The target is a putative GAF sensor protein from Actinoplanes.

Target sequence: MNTITTTELFSRLGQPARIQQIARYDVFDSTLQAQLDALSARTADLLGTPVSMVSVVLDSSQFIIGQHGVPGWMAEVQGTPAEWALCSHTVLAGEPYCIADGTVDPVHADNPLFAMAPIRSYAGVPLTDDSGHVLGAHCVIDVVPRTFTDADIATLTTGATEAMRLLTEHRTRPHPAG

Starting binder: SSSRLEMSRRLQAAFLRFAERAAAAEASSSYSSSLREAIRVFRRILRRLFRNAIRVVRREERERR

Modelled complex:
């Protein structure tokens, strides 16, 4: 799937079963955020990229719940519209998603984030929980074009597994109805 | 739905406005207190969108029982 309308994107991301699984996780817990920041720093170091993140993708917005190296005010806002989030595509793919050079990529070249930040390459792997639903992604971003290798993806996948373990430790019990 | 699209468009417009103000602040080598306040407001909107999406799904789940 190369191009998707905004309405179609929101419909696919907004599947109730997926959002119901996200609701089980206390994604704004400050201990979790510190752990995911440390994880993101380690992934960035292992892959040699300036930026790494852990994201949760809702129906129309992306939340950055762990991050390393995100510049300036973008680190402070901690989220984006879902239609600009590269991780939205990782979520919809349900498998590793790579962009070797976003500025010439036929799907992403018009993404306003490329005009706002020196983003050129991306690799993301899905955060899949034990129900089989994808909650978001663990990713890296580089400021130069880069073809991520299978070894790079394996390293990123190890980080995604750890991110899911940490998220699961912060999974709240279901609230009673009403 | 049109509500999700409208809220996304508002979020996009706010994000672009913050980017323009942040670029201007970086050119002057300072951040203003008004930019930091705008960032706090944006984060609050973003978190409200998160909570609203969760509330809708929990309500729909209850209604299916």
């Amino acid at each position: 799937m190369n191009t998707i309308t905004t309405t179609e994107l929101f419909s696919r991301l907004g599947q109730p079963a997926r959002i119901q699984q996200i609701a089980r996780y206390d994604v704004f817990d400050s201990t979790l955020q510190a752990q995911l920041d440390a994880l993101s720093a380690r992934t960035a170091d292992l892959l040699g990229t300036p930026v790494s993140m852990v994201s949760v993708v809702l129906d129309s917005s992306q939340f950055i719940i762990g991050q390393h190296g995100v510049p300036g005010w973008m680190a402070e806002v901690q989220g984006t519209p879902a239609e600009w989030a590269l991780c939205s595509h990782t979520v919809l793919a349900g498998e590793p998603y790579c962009i070797a050079d976003g500025t010439v990529d036929p799907v992403h070249a018009d993404n306003p984030l490329f005009a706002m930040a020196p983003i050129r390459s991306y690799a993301g792997v899905p955060l899949t929980d034990d129900s089989g639903h994808v909650l978001g992604a663990h990713c890296v971003i580089d400021v130069v074009p880069r073809t991520f290798t299978d070894a790079d993806i394996a390293t990123l996948t190890t980080g995604a597994t750890e991110a899911m373990r940490l998220l699961t430790e912060h999974r709240t019990r279901p609230h009673p109805a009403g | 739905s049109s509500s999700r699209l409208e809220m996304s468009r508002r979020l996009q417009a706010a994000f672009l406005r913050f980017a323009e103000r942040a670029a201007a602040a970086e050119a002057s080598s300072s951040y203003s207190s008004s930019l930091r306040e705008a960032i706090r407001v944006f984060r609050r909107i973003l978190r409200r969108l998160f909570r609203n999406a969760i509330r809708v799904v929990r309500r729909e789940e209850r209604e299916r029982r």

All structures here are computed rather than measured, so every effect on binding is a prediction.

## Mutant 1: position 50

The starting binder is our first template, and the mutation is F to L at position 50, in helix 2. The ring lies among target I22, V27, F28, L58 and F63. Due to this mutation, the predicted interaction is severely undermined. The mutant cannot be placed reliably, but leucine is probably too small for this hydrophobic patch. F50 stays.

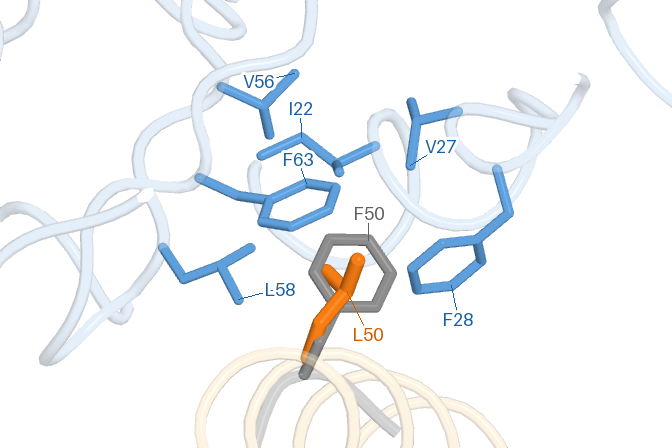
F to L at position 50, with the old side chain gray, the new one orange, and target residues including F28, L58 and F63 blue. Each close-up shows one of several predicted models, with close polar atoms joined by dashes; the description keeps to bonds found in a majority of the models.

## Mutant 2: position 46

One turn back, L to R at position 46 replaces a leucine resting against target F63 and G79. Computed scoring against the target places it below the template, so L46 stays. No dependable pose emerges; presumably a long, charged side chain suits this nonpolar contact poorly.

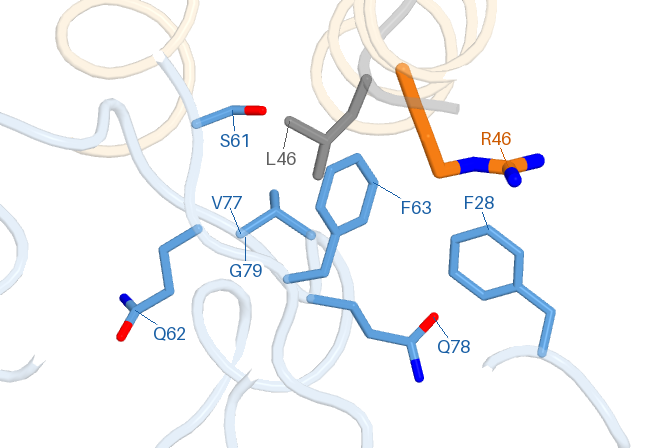
L to R at position 46, overlaid on the template's pose near target F63, V77 and G79.

## Mutant 3: position 11

In helix 1, L to H at position 11 changes a residue touching target P81. As far as predicted binding goes, the mutation is highly beneficial, and this mutant becomes the template.

H11 itself makes no consistent contact. Elsewhere, binder L5 meets target T7, binder R9 hydrogen-bonds to that threonine, and binder L16 reaches target P112. Binder R4 loses its packing against target D59, and binder S8 lets go of target F10 and E83. The helix may settle differently, but these exchanges do not clearly explain so large a gain.

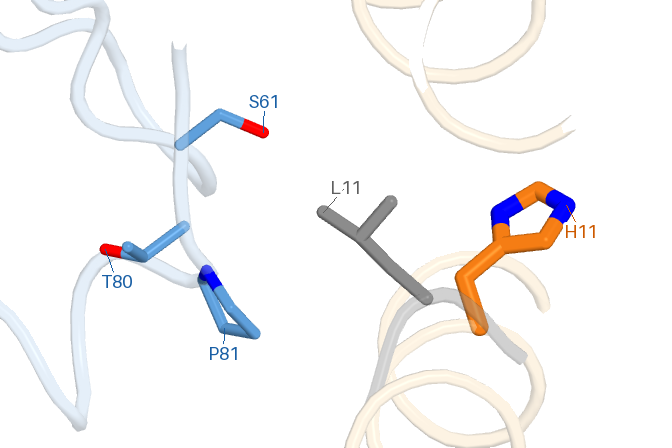
L to H at position 11, beside target S61, T80 and P81.

## Mutant 4: position 9

R to F at position 9 replaces the arginine hydrogen-bonded to target T7. When introduced into this binder, it has essentially no effect on modelled binding and is not kept. F9 finds no regular partner, and binder L5 also loses target T7, suggesting that contact with this threonine is dispensable.

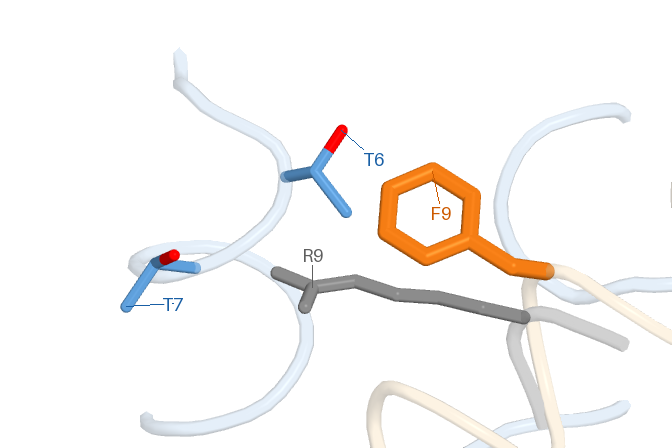
R to F at position 9, with target T6 and T7.

## Mutant 5: position 12

Q to M at position 12 alters a helix 1 residue lying against target P81 and E83. With this mutation, the predicted interaction is undisturbed, and the template stands. Methionine keeps both contacts and adds target W84, but the extra nonpolar contact apparently buys little.

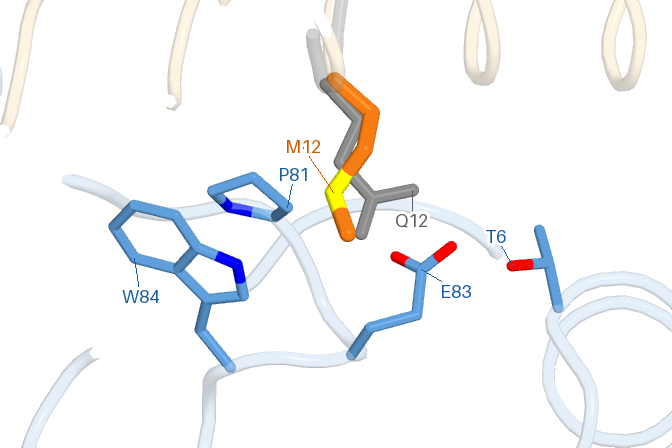
Q to M at position 12, near target P81, E83 and W84.

## Mutant 6: positions 12, 25 and 50

This mutant combines Q to F at position 12, A to R at position 25 and F to G at position 50. Binder Q12 touches target P81 and E83, binder A25 has no consistent partner, and binder F50 meets target V27, F28, L58 and F63. Computed scoring places the combination far below the template, and all three are dropped. There is no trustworthy pose. Losing the ring at 50 is the likeliest cause, given the leucine result, though the effects cannot be separated.

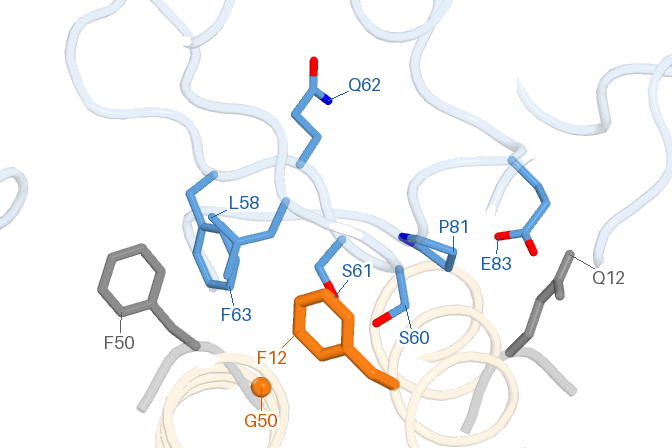
F to G at position 50 and Q to F at position 12, overlaid on the template's pose with target L58, F63, P81 and E83.

## Mutant 7: position 43

R to Y at position 43 replaces a helix 2 arginine that leans on target V77 and hydrogen-bonds to target Q78 and the backbone of E76. For predicted binding, the mutation is strongly detrimental, so R43 stays. The mutant's placement is uncertain, but a rigid ring probably cannot reproduce arginine's flexible reach toward those polar groups.

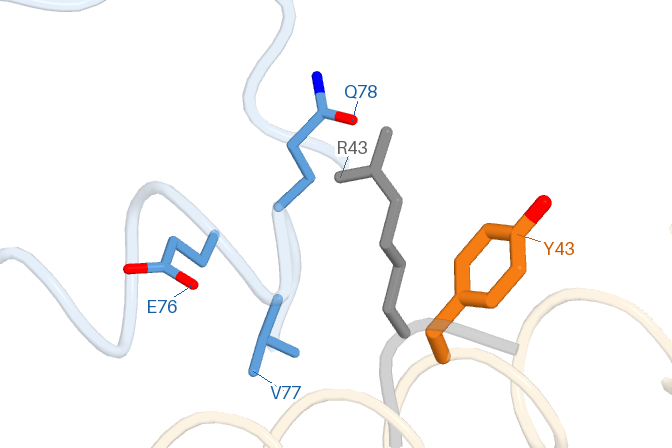
R to Y at position 43, overlaid on the template's pose beside target E76, V77 and Q78.

## Mutant 8: positions 19, 20 and 39

Next come A to I at position 19, E to M at position 20 and I to M at position 39. In helix 1, the alanine sits against target W73, W84 and M116, and the glutamate against M116; in helix 2, the isoleucine touches target W73, E76 and V77. Introduced together, the mutations greatly impair modelled binding, and none is kept. No reliable pose results. Isoleucine may crowd the space around position 19, but either methionine could contribute.

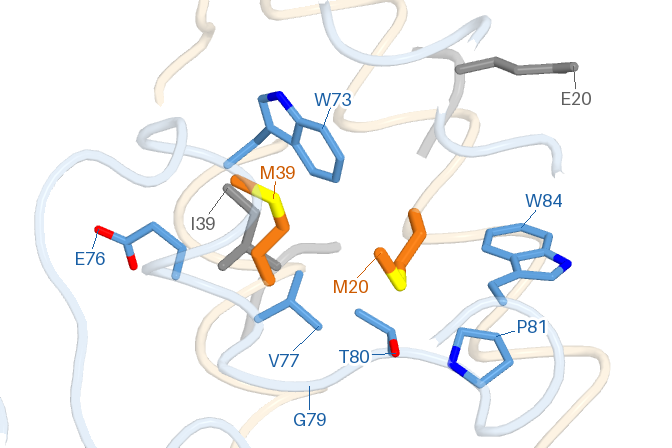
I to M at position 39 and E to M at position 20, with target residues including W73, V77 and W84.

## Mutant 9: position 26

E to R at position 26 reverses a charge late in helix 1, where glutamate touches target P71 and W73 and hydrogen-bonds to the backbone of G72. Due to this mutation, the computed interaction is badly undermined, and E26 stays. The pose is unresolved, but arginine's side chain cannot accept a backbone hydrogen bond, and its length or charge may add to the cost.

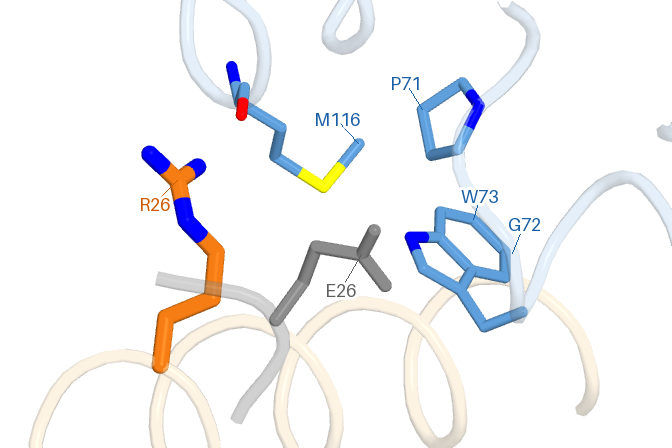
E to R at position 26, overlaid on the template's pose near target P71, G72 and W73.

## Mutant 10: position 26

E to S at position 26 shortens that same side chain beside target P71, G72 and W73. Scoring of the model places it below the template, which is retained. Serine only grazes target W73 and seems too short to supply glutamate's packing or hydrogen bond.

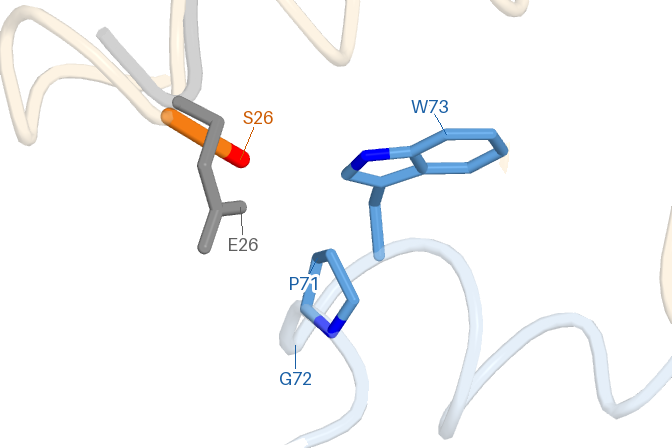
E to S at position 26, with target P71, G72 and W73.

## Mutant 11: position 19

A to V at position 19 enlarges the residue facing target W73, W84 and M116. As far as modelled binding goes, this is detrimental, so A19 stays. Valine keeps those neighbours, but binder F15 loses target W73, binder E26 loses its packing against target P71, and binder R9 loses its bond to target T7, while binder S8 gains target F10. The branched side chain probably nudges helix 1 out of its close fit.

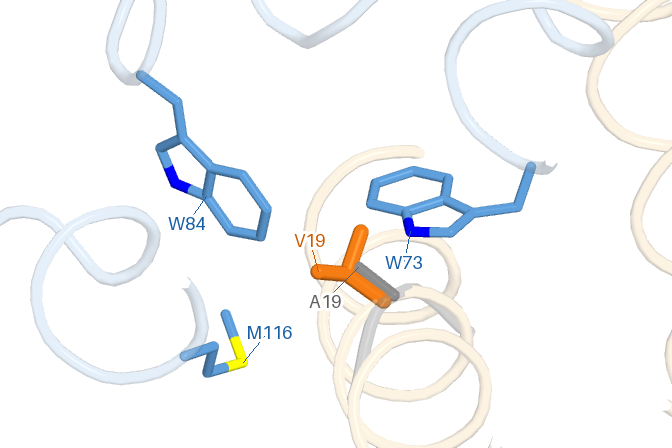
A to V at position 19, among target W73, W84 and M116.

## Mutant 12: position 18

F to R at position 18 replaces a helix 1 ring lying against target W73 and V77. In this binder, the mutation sharply impairs predicted binding and is discarded. With no credible pose to inspect, I infer that these hydrophobic residues prefer a ring over them to a charge.

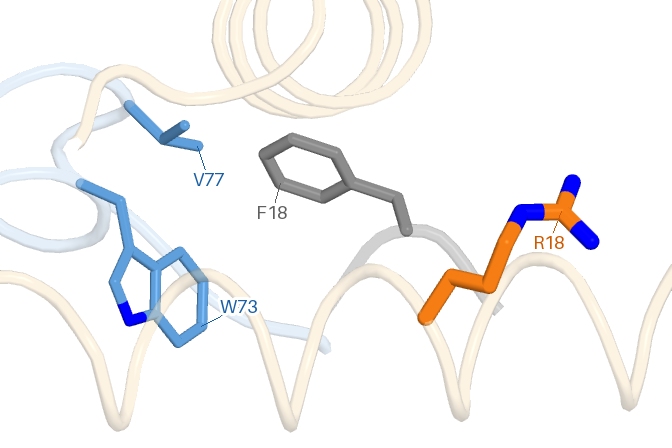
F to R at position 18, overlaid on the template's pose against target W73 and V77.

## Mutant 13: position 12

Q to G at position 12 removes the side chain touching target P81 and E83. The computed interaction is essentially undisturbed, and the template keeps Q12. Glycine only brushes those residues. Binder S8 gains target F10 and a hydrogen bond to target S60, while binder L5 and E20 lose target T7 and M116, respectively. Either these shifts cancel or, as methionine also suggests, this side chain matters little.

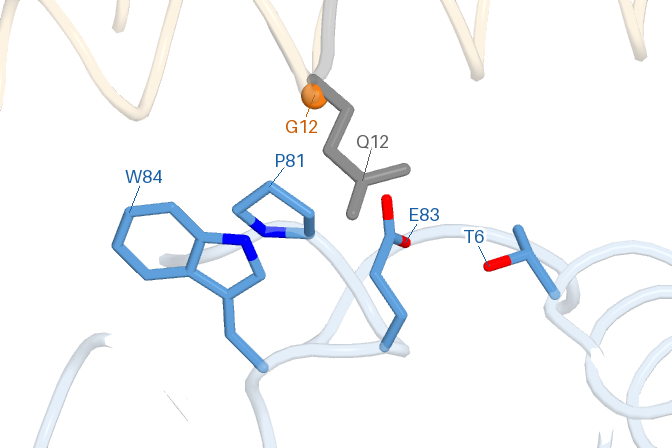
Q to G at position 12, near target P81, E83 and W84.

## Mutant 14: position 50

F to Y at position 50 adds a hydroxyl to the ring contacting target V27, F28, L58 and F63. Computed scoring places it above the template, and Y50 is carried forward. Tyrosine keeps those contacts and recovers target I22, which phenylalanine touched in the starting binder. No hydrogen bond to the target appears, so fuller coverage of the patch is the likelier explanation.

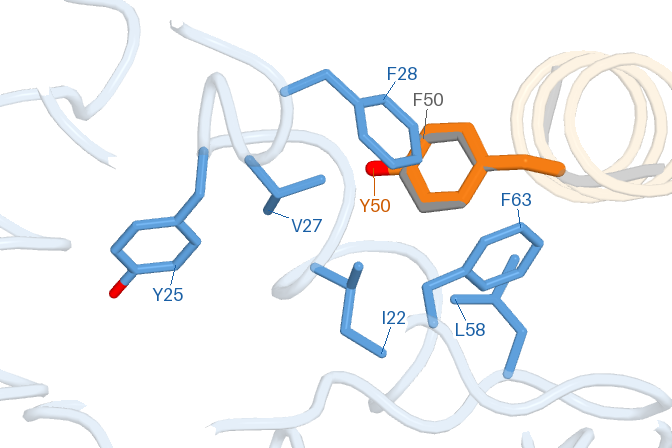
F to Y at position 50, among target I22, V27, F28, L58 and F63.

## Mutant 15: positions 9, 11 and 15

Helix 1 now takes R to F at position 9, H to F at position 11 and F to Y at position 15. In this template, the arginine hydrogen-bonds to target T7, the histidine touches target P81, and the phenylalanine lies against target W73, T80, P81 and W84. As far as predicted binding goes, the combination is beneficial, and all three enter the template.

Binder F9 touches target T6, and binder F11 covers target T80 and P81. Binder Y15 keeps the old contacts and adds target G79, hydrogen-bonding to its backbone, while binder Q12 gains a hydrogen bond to target T6. Better packing and bonding along the target's G79 to P81 strand is a plausible cause, since F9 alone was neutral earlier, but no single mutation can be credited.

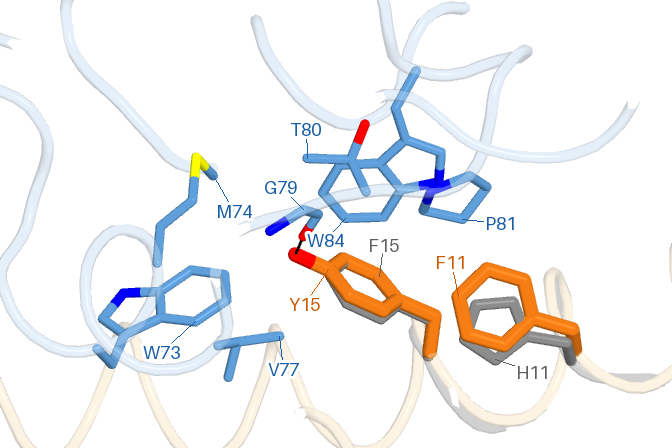
F to Y at position 15 and H to F at position 11, with target W73, G79, T80, P81 and W84.

## Mutant 16: position 11

F to S at position 11 removes the ring over target T80 and P81. When introduced into this binder, it impairs predicted binding, so F11 stays. Serine makes no lasting contact. Binder R4 loses target F10, and binder F9 and Q12 lose target T6, although the glutamine gains target W84. The ring may help seat this end of helix 1. Hydrophobicity alone seems insufficient, because histidine far outranked leucine here.

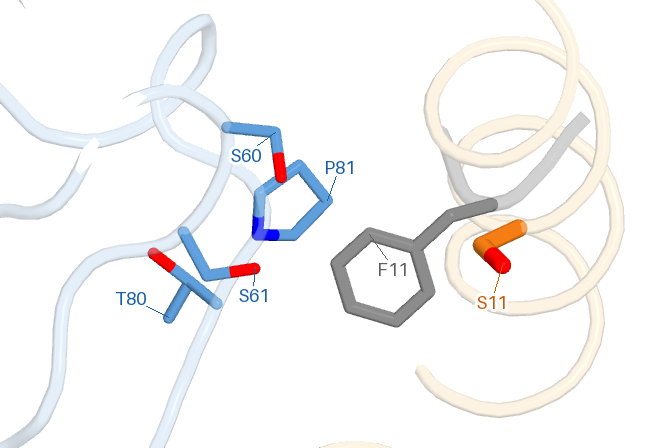
F to S at position 11, beside target S60, S61, T80 and P81.

## Mutant 17: position 50

Y to W at position 50 enlarges the aromatic residue among target I22, V27, F28, L58 and F63. With this mutation, the modelled interaction is about as strong as before, and Y50 stays. Tryptophan keeps those contacts and adds target V56, and binder A53 reaches target L58. The patch evidently has room, but tyrosine may already capture most of the benefit.

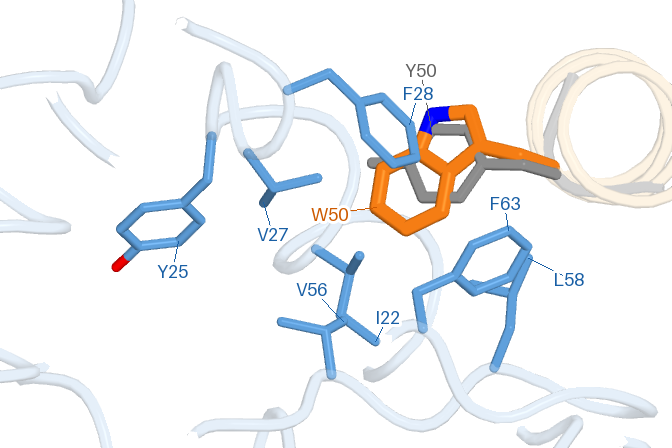
Y to W at position 50, among target residues including I22, F28, V56 and F63.

## The final design and the target's preferences

The best design is mutant 15, predicted to bind far better than the start, with a confidently modelled interface. It carries F9, F11, Y15 and Y50.

Final sequence: SSSRLEMSFRFQAAYLRFAERAAAAEASSSYSSSLREAIRVFRRILRRLYRNAIRVVRREERERR

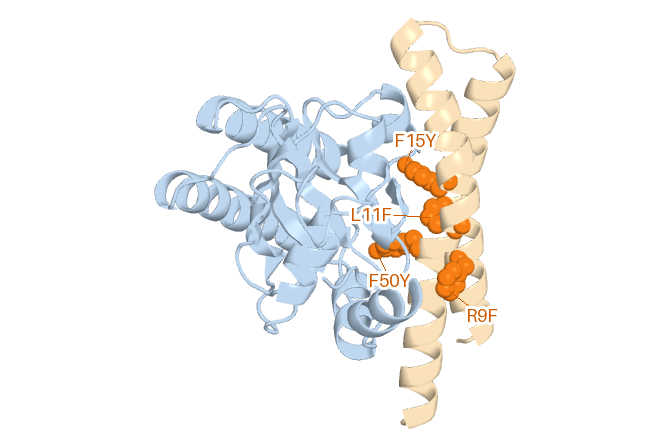
The final complex, with the target pale blue, the binder pale orange, and side chains that differ from the start as orange spheres.

On binder helix 2, the predictions favor a large aromatic residue at 50, against target I22, V27, F28, L58 and F63. Tyrosine outranks phenylalanine, tryptophan roughly matches tyrosine, and leucine falls far short. They also prefer leucine to arginine at 46, beside target F63, and arginine to tyrosine at 43. In the final model, binder R43 retains only its contact with target V77, so its hydrogen bonds may not be the whole reason.

On helix 1, the predictions favor a close fit around target W73 and W84: phenylalanine at 18, a small alanine at 19, and glutamate at 26 reaching toward target P71. Along target G79 to P81, they favor a ring at 11 together with tyrosine at 15, although that tyrosine is never tested alone. Binder positions 9 and 12 appear tolerant.

The changes to avoid, by these predictions, are shrinking the ring at 50, putting arginine into the hydrophobic contacts at 18 or 46, adding branched bulk at 19, and shortening or reversing the charge of the glutamate at 26.